# Reviewing a minibinder for maleylacetoacetate isomerase

The target was an alphaproteobacterial maleylacetoacetate isomerase, a zeta-class glutathione S-transferase. The site combined helical surfaces with a loop near the N-terminus and the C-terminal tail. All structures and binding outcomes here were computed, and none was measured.

Target sequence: MKLYGYWRSSASYRVRIALALKNIDYDYVAVNLLKGEHKAADYLAIHPNGLVPTLVTDEGETIVQSLAIMEYLEDVVPAPAILPASATERAHARAIAATIACEAQPFMNLRMQKFLKEEKSFDDAAMSDWLNRFTGAAMAAAEALARKTAGQYCVGDTPSIADCCLAPQWFGAGRFGVDVSKFTKLAEIYEHCIKHPAFEKAHPKNQPDAVSA

Starting binder, 94 residues: GGLRLTAADGPEEAELIEKLRAASKALDHGNDMALKSFSREELRRFLRLARRRLDGAPGEVPPEVAARVRDHIRDALKDLDNTDALVALIWFFA

This is the structural model for those sequences.
């Protein structure tokens, strides 16, 4: 299978973690977002909205959206699992993952920030207010959810799609200066995640389009 | 993998090299705010040191890695606000 991604993309990072947790080998195809390769005609032919990540299956099917990709991976490679066994715990893992992917990340992604800075004349103070208001509120919601379900990870003691979303979100919050000082449960989970070999393998610094040897 | 900068690469740049090492640790956790501690001139000095170190080390890294590092250096020199290129380079040289 082939993954189109970018080493600093939060959503690409989620899928790399899921692939690493499942020990799935894949062909990595870099799409440089700063050079506009995601807007090139050849990329738009496989991802109409020009976003990363895109998974291309061995059968040639294109799957977009990191949450949908991770659910597909769970369906085709069920072990090691990235969803809990019980219906209630699966729902909790999905809720945390969706809170991050749908409510936190869209307000801090580079496309959003570029629009606000360039077209709405946001200065640094306005950008900080925006990020802490919207991304910070979604992370506070994820904190509250995780406090009810966490063991070593977001839900219990095994990593799930929630942790696949959390670690990239935590990295992105640091990237853009979101105040995370109150999210002490998420911090504990993140510190555990980064000790896991799969999370280390997926880390942005270890990707070919960064400067990996 | 990387080509670490040391005081030998730039005796007059020892303070800058220590700042780069501190920044590299912060960047491991996504803290790009560490880049704000550098002036534009410090970043240009870093990029020139990085290019010199790479040019002086033929065969020490795979050709495809060297090409990617040169691309990052070019991109950052063209636009010092290219934080992605700077982060990658700091990880590689610090």
């Amino acid at each position: 299978m082939k993954l189109y991604g970018y080493w600093r993309s939060s959503a690409s990072y989620r899928v790399r973690i899921a692939l690493a947790l499942k020990n799935i080998d894949y062909d990595y195809v870099a799409v440089n977002l700063l050079k506009g390769e995601h807007k090139a005609a050849d990329y738009l032919a496989i991802h109409p909205n020009g976003l990363v990540p895109t998974l291309v299956t061995d059968e040639g099917e294109t799957i977009v959206q990191s949450l949908a990709i991770m659910e597909y991976l769970e369906d085709v490679v069920p072990a090691p699992a990235i969803l809990p066994a019980s219906a209630t715990e699966r729902a909790h893992a999905r809720a945390i993952a969706a809170t991050i992917a749908c409510e936190a990340q869209p307000f801090m992604n580079l496309r959003m920030q570029k629009f606000l800075k360039e077209e709405k004349s946001f200065d640094d103070a306005a950008m900080s207010d925006w990020l802490n208001r919207f991304t910070g509120a979604a992370m506070a919601a994820a904190e509250a959810l995780a406090r009810k379900t966490a063991g070593q990870y977001c839900v219990g003691d095994t990593p799930s799609i929630a942790d696949c979303c959390l670690a990239p979100q935590w990295f992105g919050a640091g990237r853009f200066g979101v105040d995370v000082s109150k999210f002490t449960k998420l911090a504990e989970i993140y510190e555990h995640c980064i000790k896991h070999p799969a999370f280390e393998k997926a880390h942005p610094k270890n990707q070919p389009d960064a400067v990996s040897a | 993998g990387g080509l670490r900068l040391t005081a030998a690469d730039g005796p007059e740049e020892a303070e800058l090299i220590e700042k780069l090492r501190a920044a590299s640790k912060a960047l491991d956790h996504g803290n790009d705010m560490a880049l704000k501690s550098f002036s534009r001139e410090e970043l240009r000095r870093f990029l020139r040191l990085a290019r010199r170190r790479l040019d002086g080390a033929p065969g020490e890294v795979p050709p495809e890695v060297a090409a990617r590092v040169r691309d990052h250096i070019r991109d950052a020199l063209k636009d010092l606000d290219n934080t992605d290129a700077l982060v990658a380079l700091i990880w590689f040289f610090a």

The site ran across target Tyr6, Trp7, Arg8, Leu34, Lys35, Arg175, Tyr190 and the tail from His203 onward. Each step mutated the reference, meaning the best binder so far. Residues belong to the binder unless assigned to the target.

## Step 1

For Asp71→Glu/Leu77→Ser, the predicted strength of binding grew. In helix 4, Asp71 had lacked a steady partner, whereas the longer glutamate formed a salt bridge with target Lys35. That reach plausibly helped, although it was not separated from the change at position 77, which stayed off the interface. This variant became the reference.

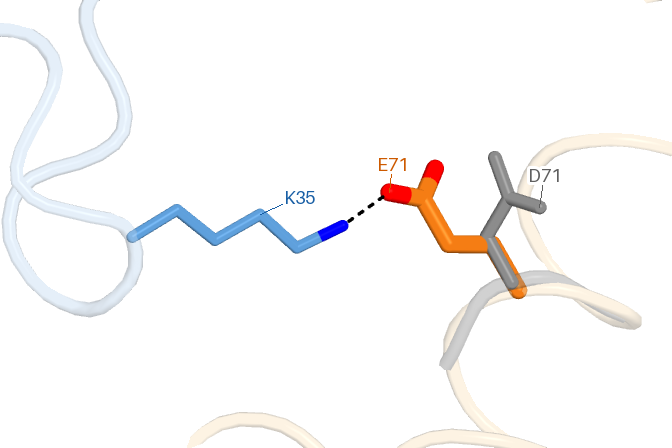
Asp71→Glu beside target Lys35, with the old side chain gray, the new one orange and target residues blue. Dashes in these pictures mark polar contacts in a single prediction; the discussion ignores those that don't recur across predictions.

## Step 2

His29→Trp/Val65→Leu/Asp84→Glu brought a large loss in predicted binding. No reliable complex emerged, so the new contacts were unknown. In the reference, Asp84 in helix 5 hydrogen-bonded to target Tyr6 and paired with target Arg8 and Arg175, while His29 hydrogen-bonded to target Tyr190. Larger side chains may have upset either arrangement.

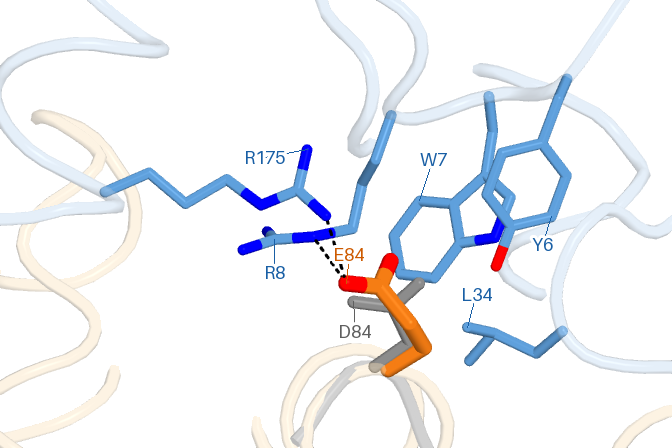
Asp84→Glu with target Tyr6, Trp7, Arg8, Leu34 and Arg175.

## Step 3

The His72→Tyr/Asp79→Ser variant was a weaker predicted binder than the reference. His72 in helix 4 had hydrogen-bonded to the backbone of target Asp209 and Ala210. Tyrosine kept the former bond and reached target Trp7 and Val211, but lost the latter, suggesting that histidine fitted the tail better. Position 79 made no lasting contact.

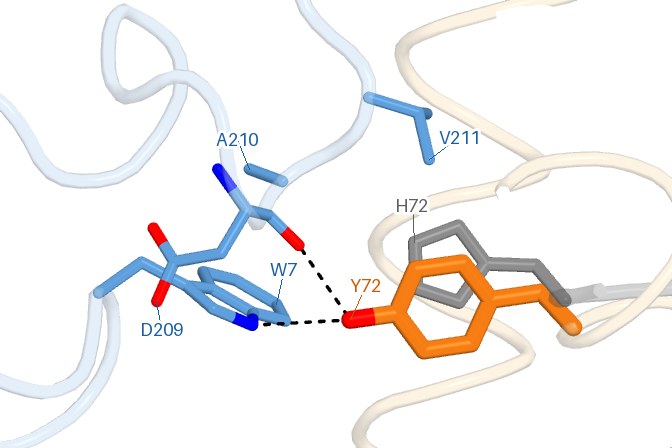
His72→Tyr with target Trp7, Asp209, Ala210 and Val211.

## Step 4

Introduced together, Leu27→Trp/Ala88→Gly severely compromised predicted affinity. Ala88 in helix 5 had nestled against target Trp7 and Ala210; glycine removed its methyl group and may also have loosened the helix. Either residue at 27 only grazed target Phe171, but His29 lost its bond to target Tyr190.

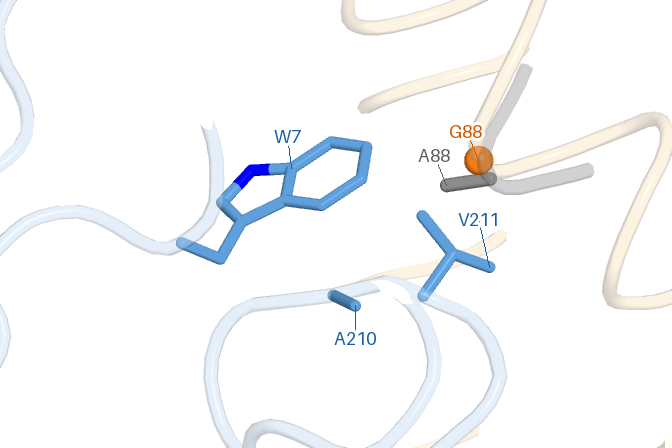
Ala88→Gly with target Trp7, Ala210 and Val211.

## Step 5

With Glu71→Ser/Asp75→Ser/Trp91→Tyr, predicted binding shrank. The short, neutral serines gave up helix 4's salt bridges to target Lys35, a likely cost. In helix 5, Tyr91 retained tryptophan's contacts with target Trp7 and Lys205, but not those with target His203 and Pro204.

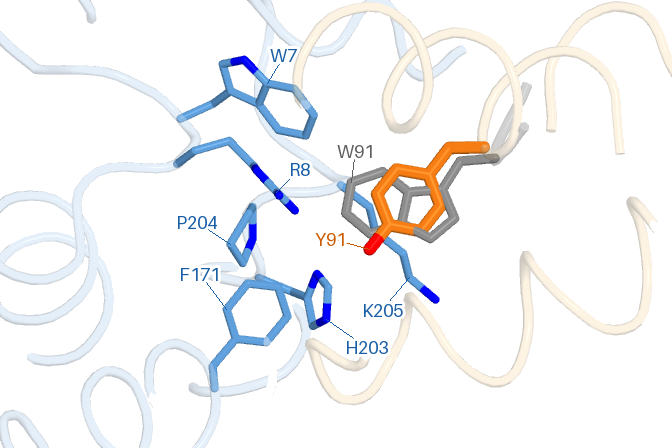
Trp91→Tyr with target Trp7, His203, Pro204 and Lys205.

## Step 6

The computed consequence of Asp32→Thr/His72→Lys/Asp75→Gln was a large loss, with no trustworthy binding mode. Asp32 in helix 2 had paired with target Arg8 and Arg175, and Asp75 with target Lys35. Removing these acids and adding a lysine probably suited the basic surface poorly.

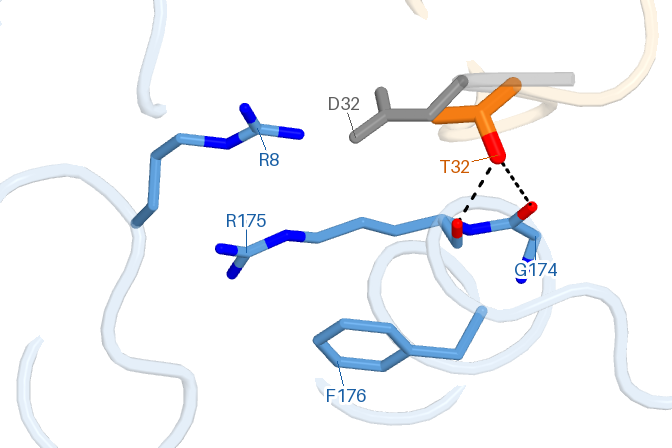
Asp32→Thr with target Arg8, Gly174, Arg175 and Phe176.

## Step 7

The Asp28→Glu/Val65→Thr/Trp91→Tyr variant was predicted to bind about as well as the reference, which was retained. Glu28 in helix 1 preserved the backbone bond to target His203 and the salt bridge to target Lys205, while Thr65 only brushed the tail. Tyr91 repeated its earlier contacts, pointing toward the serines as the problem in step 5.

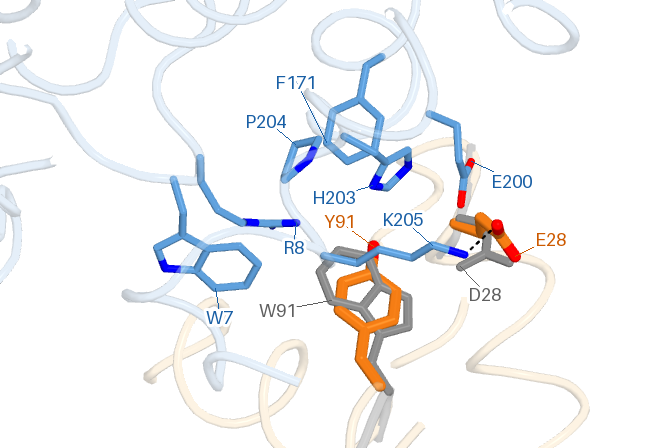
Trp91→Tyr and Asp28→Glu with target Trp7, His203, Pro204 and Lys205.

## Step 8

Asp32→Glu/Arg68→Tyr/Ala88→Gln left modelled affinity badly compromised. Glu32 kept its salt bridges, and both Tyr68 and Gln88 formed hydrogen bonds to the target's tail backbone. However, His72 lost its own bonds there, and Asp75 parted from target Lys35. The added bulk may have displaced helix 4.

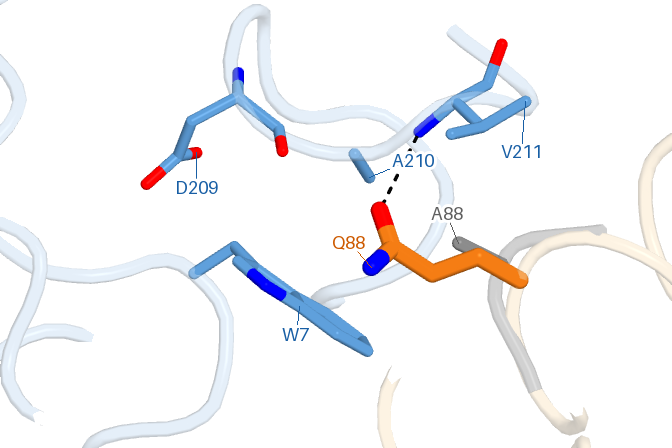
Ala88→Gln with target Trp7, Asp209, Ala210 and Val211.

## Step 9

For Asn31→Gln/Phe92→Tyr, predicted binding strengthened. Loop position 31 still only skimmed target Gly174, and the ring at 92 in helix 5 still lay against target Val211. These contacts did not explain the gain. Both mutations were carried into the new reference.

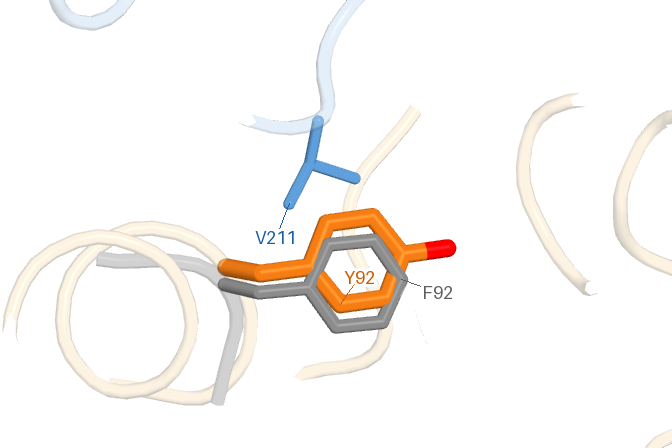
Phe92→Tyr beside target Val211.

## Step 10

Arg68→Gln/His72→Trp produced a large predicted loss. Arg68 in helix 4 had rested against target Asp209; glutamine instead bonded to the backbone of target Pro208. Trp72 covered the tail without histidine's hydrogen bonds, and Ala88 lost touch with target Ala210. Bulk apparently substituted poorly for well-placed polar groups.

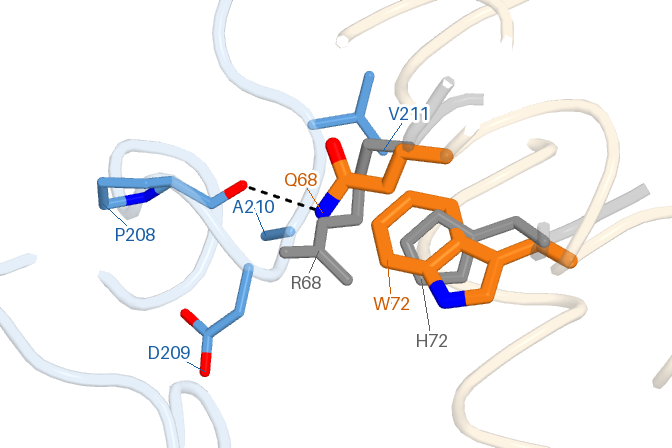
His72→Trp and Arg68→Gln with target Pro208, Asp209, Ala210 and Val211.

## Step 11

The Glu71→Asp/Asn82→Val/Asp84→Ile variant was a far weaker predicted binder, and could not be placed reliably. Asp71 merely restored the starting residue, and Asn82 had hardly met target Leu34. Ile84 was therefore the main suspect, since a hydrocarbon side chain cannot pair with the target's arginines.

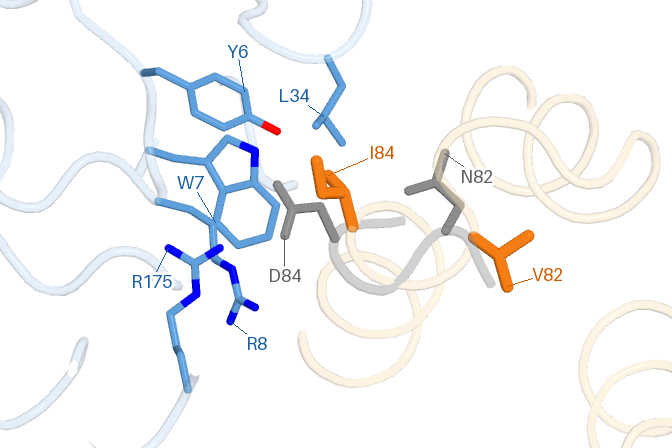
Asp84→Ile and Asn82→Val laid onto the earlier design's pose, with target Tyr6, Trp7, Arg8, Leu34 and Arg175.

## Step 12

Asp32→Asn/Val87→Pro lowered predicted affinity. Neutral Asn32 stayed against target Arg175 but formed no salt bridges. Pro87 lost valine's contact with target Trp7 and Arg8, and proline tends to distort a helix. Either change could have been responsible.

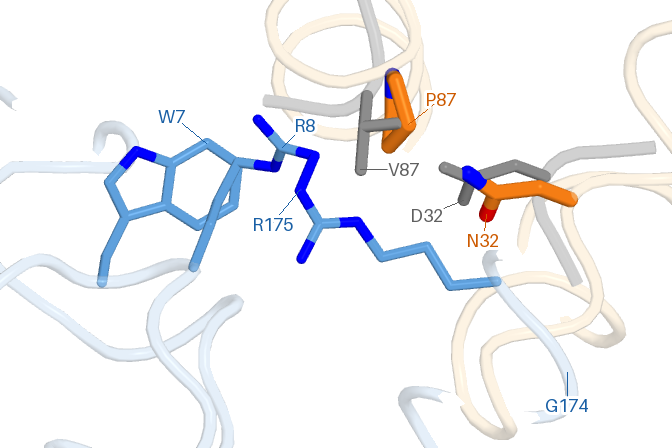
Asp32→Asn and Val87→Pro with target Trp7, Arg8, Gly174 and Arg175.

## Step 13

For Asp28→Leu/Leu49→Met/Trp91→Tyr, the predicted strength of binding rose. Leu28 kept the backbone bond to target His203 and exchanged the salt bridge for nonpolar contact with target Lys205, whose long carbon chain can suit leucine. Tyr91 sat as in earlier variants, Met49 lay off the interface, and Arg68 gained a bond to the backbone of target Pro208. No mutation's share was isolated, and all entered the new reference.

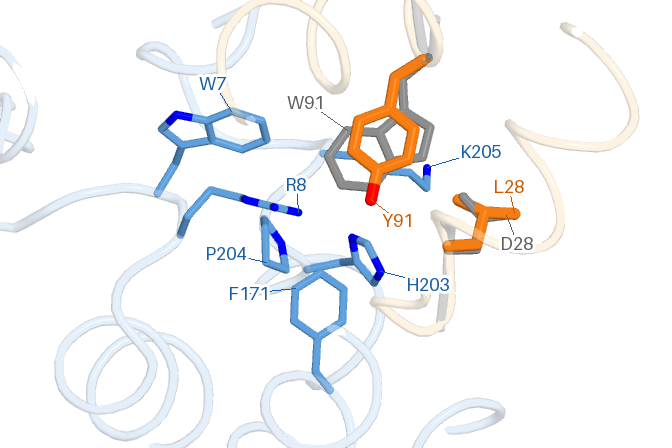
Trp91→Tyr and Asp28→Leu with target Trp7, His203, Pro204 and Lys205.

## Step 14

The modelled result of Arg68→Leu/Asn82→Gln/Ala88→Gly was a large loss. Leu68 stayed against the tail but could not hydrogen-bond to target Pro208. Gly88 again made only glancing contact, and His72 lost its bonds to the tail backbone. Gln82's closer contact with target Leu34 evidently did not compensate.

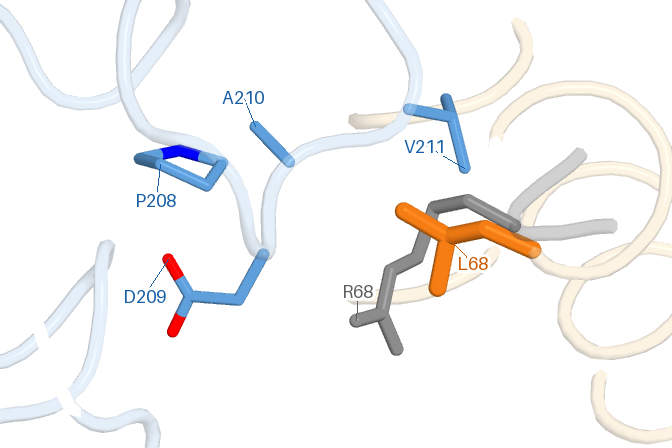
Arg68→Leu with target Pro208, Asp209, Ala210 and Val211.

## Step 15

The Leu27→Thr/Ala88→Glu variant was expected to bind far more weakly, and yielded no dependable complex. Glutamate may have crowded the space alanine occupied by target Trp7 and Ala210, or buried a charge there. Leu27 had little target contact, though replacing it might have affected the binder's fold.

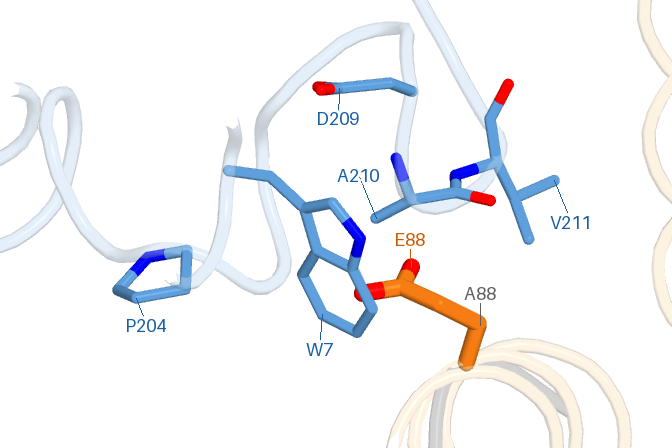
Ala88→Glu laid onto the earlier design's pose, with target Trp7, Asp209, Ala210 and Val211.

## Step 16

His72→Gln/Tyr92→His reduced computed affinity. His92 maintained contact with target Val211, but Gln72 only brushed the tail and lost the backbone hydrogen bonds. Polarity alone seemed insufficient at 72, where histidine's geometry probably mattered.

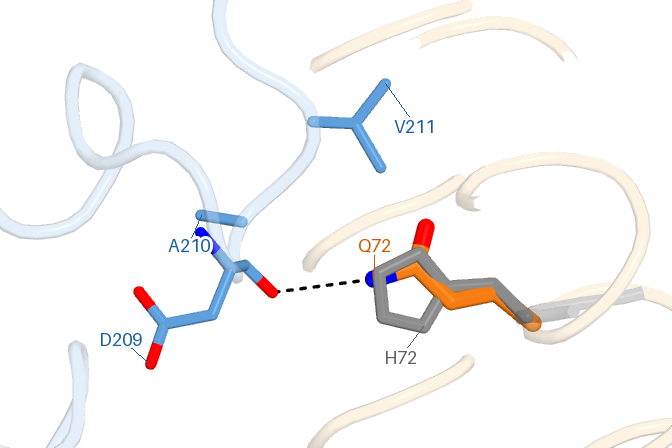
His72→Gln with target Asp209, Ala210 and Val211.

## Step 17

With Asp84→Trp/Ala88→Val, predicted binding fell sharply, and the model found no convincing arrangement. Tryptophan removed the charge facing target Arg8 and Arg175, while branched valine added bulk beside target Trp7. Both changes plausibly disturbed the seating of helix 5.

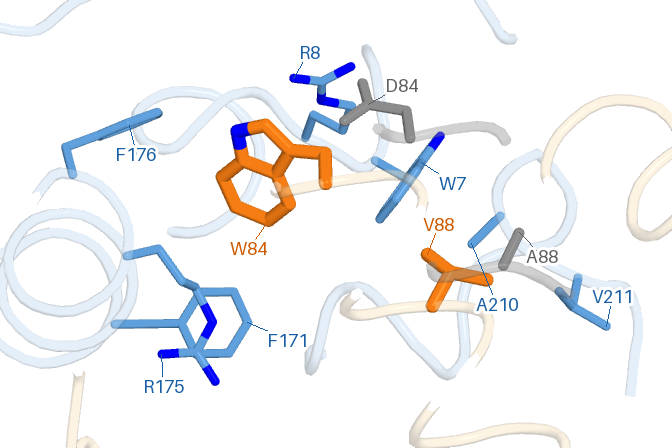
Asp84→Trp and Ala88→Val with target Trp7, Arg8, Arg175, Ala210 and Val211.

## Step 18

Leu28→Phe/Lys36→Arg made essentially no difference to predicted binding. Phe28 kept leucine's interactions and added side-chain contact with target His203, without evident benefit. Position 36 remained off the interface, and the reference was retained.

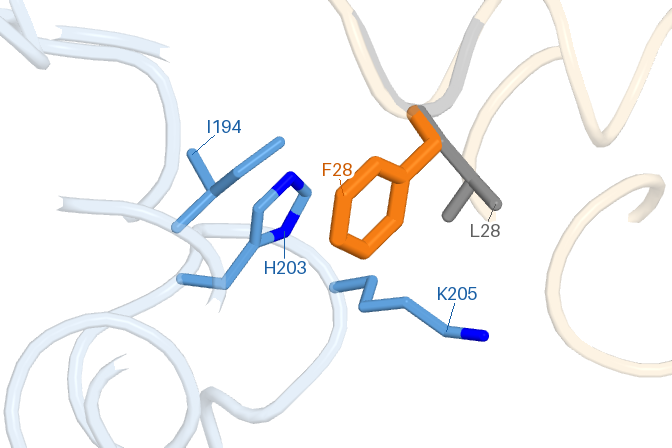
Leu28→Phe with target Ile194, His203 and Lys205.

## The resulting design

The best design came from step 13 and carried Asp28→Leu/Asn31→Gln/Leu49→Met/Asp71→Glu/Leu77→Ser/Trp91→Tyr/Phe92→Tyr. It had a confidently modelled interface and was predicted to bind far better than the starting binder.

Final sequence: GGLRLTAADGPEEAELIEKLRAASKALLHGQDMALKSFSREELRRFLRMARRRLDGAPGEVPPEVAARVREHIRDASKDLDNTDALVALIYYFA

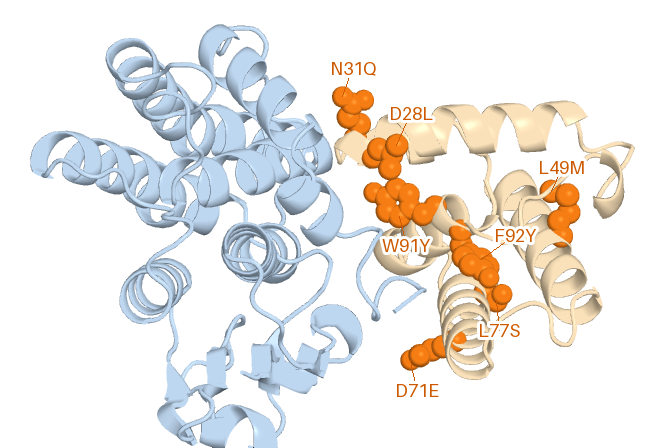
The whole final complex, with the target pale blue, the binder pale orange and side chains that differ from the start as orange spheres.

## What this target wants

Because mutations always came in groups, these preferences are inferences. The predictions favored acids facing the target's basic residues: Asp32 and Asp84 at target Arg8 and Arg175, and Glu71 and Asp75 at target Lys35. Every variant that replaced Asp84 lost a reliable binding mode, even with glutamate, so length may have mattered as well as charge.

Along the target's tail, the predictions favored Arg68 and His72 as backbone hydrogen-bond partners, with an aromatic ring at 92 against target Val211. Beside target Trp7, they favored Val87 and a small Ala88. His29's bond to target Tyr190 also persisted in the best design. There was more latitude near target Lys205, where position 28 accepted acidic or hydrophobic residues and position 91 accepted tryptophan or tyrosine.

The changes to avoid, on these predictions, were neutralizing those acids, replacing Arg68 or His72, putting proline at 87, and making position 88 either smaller or larger.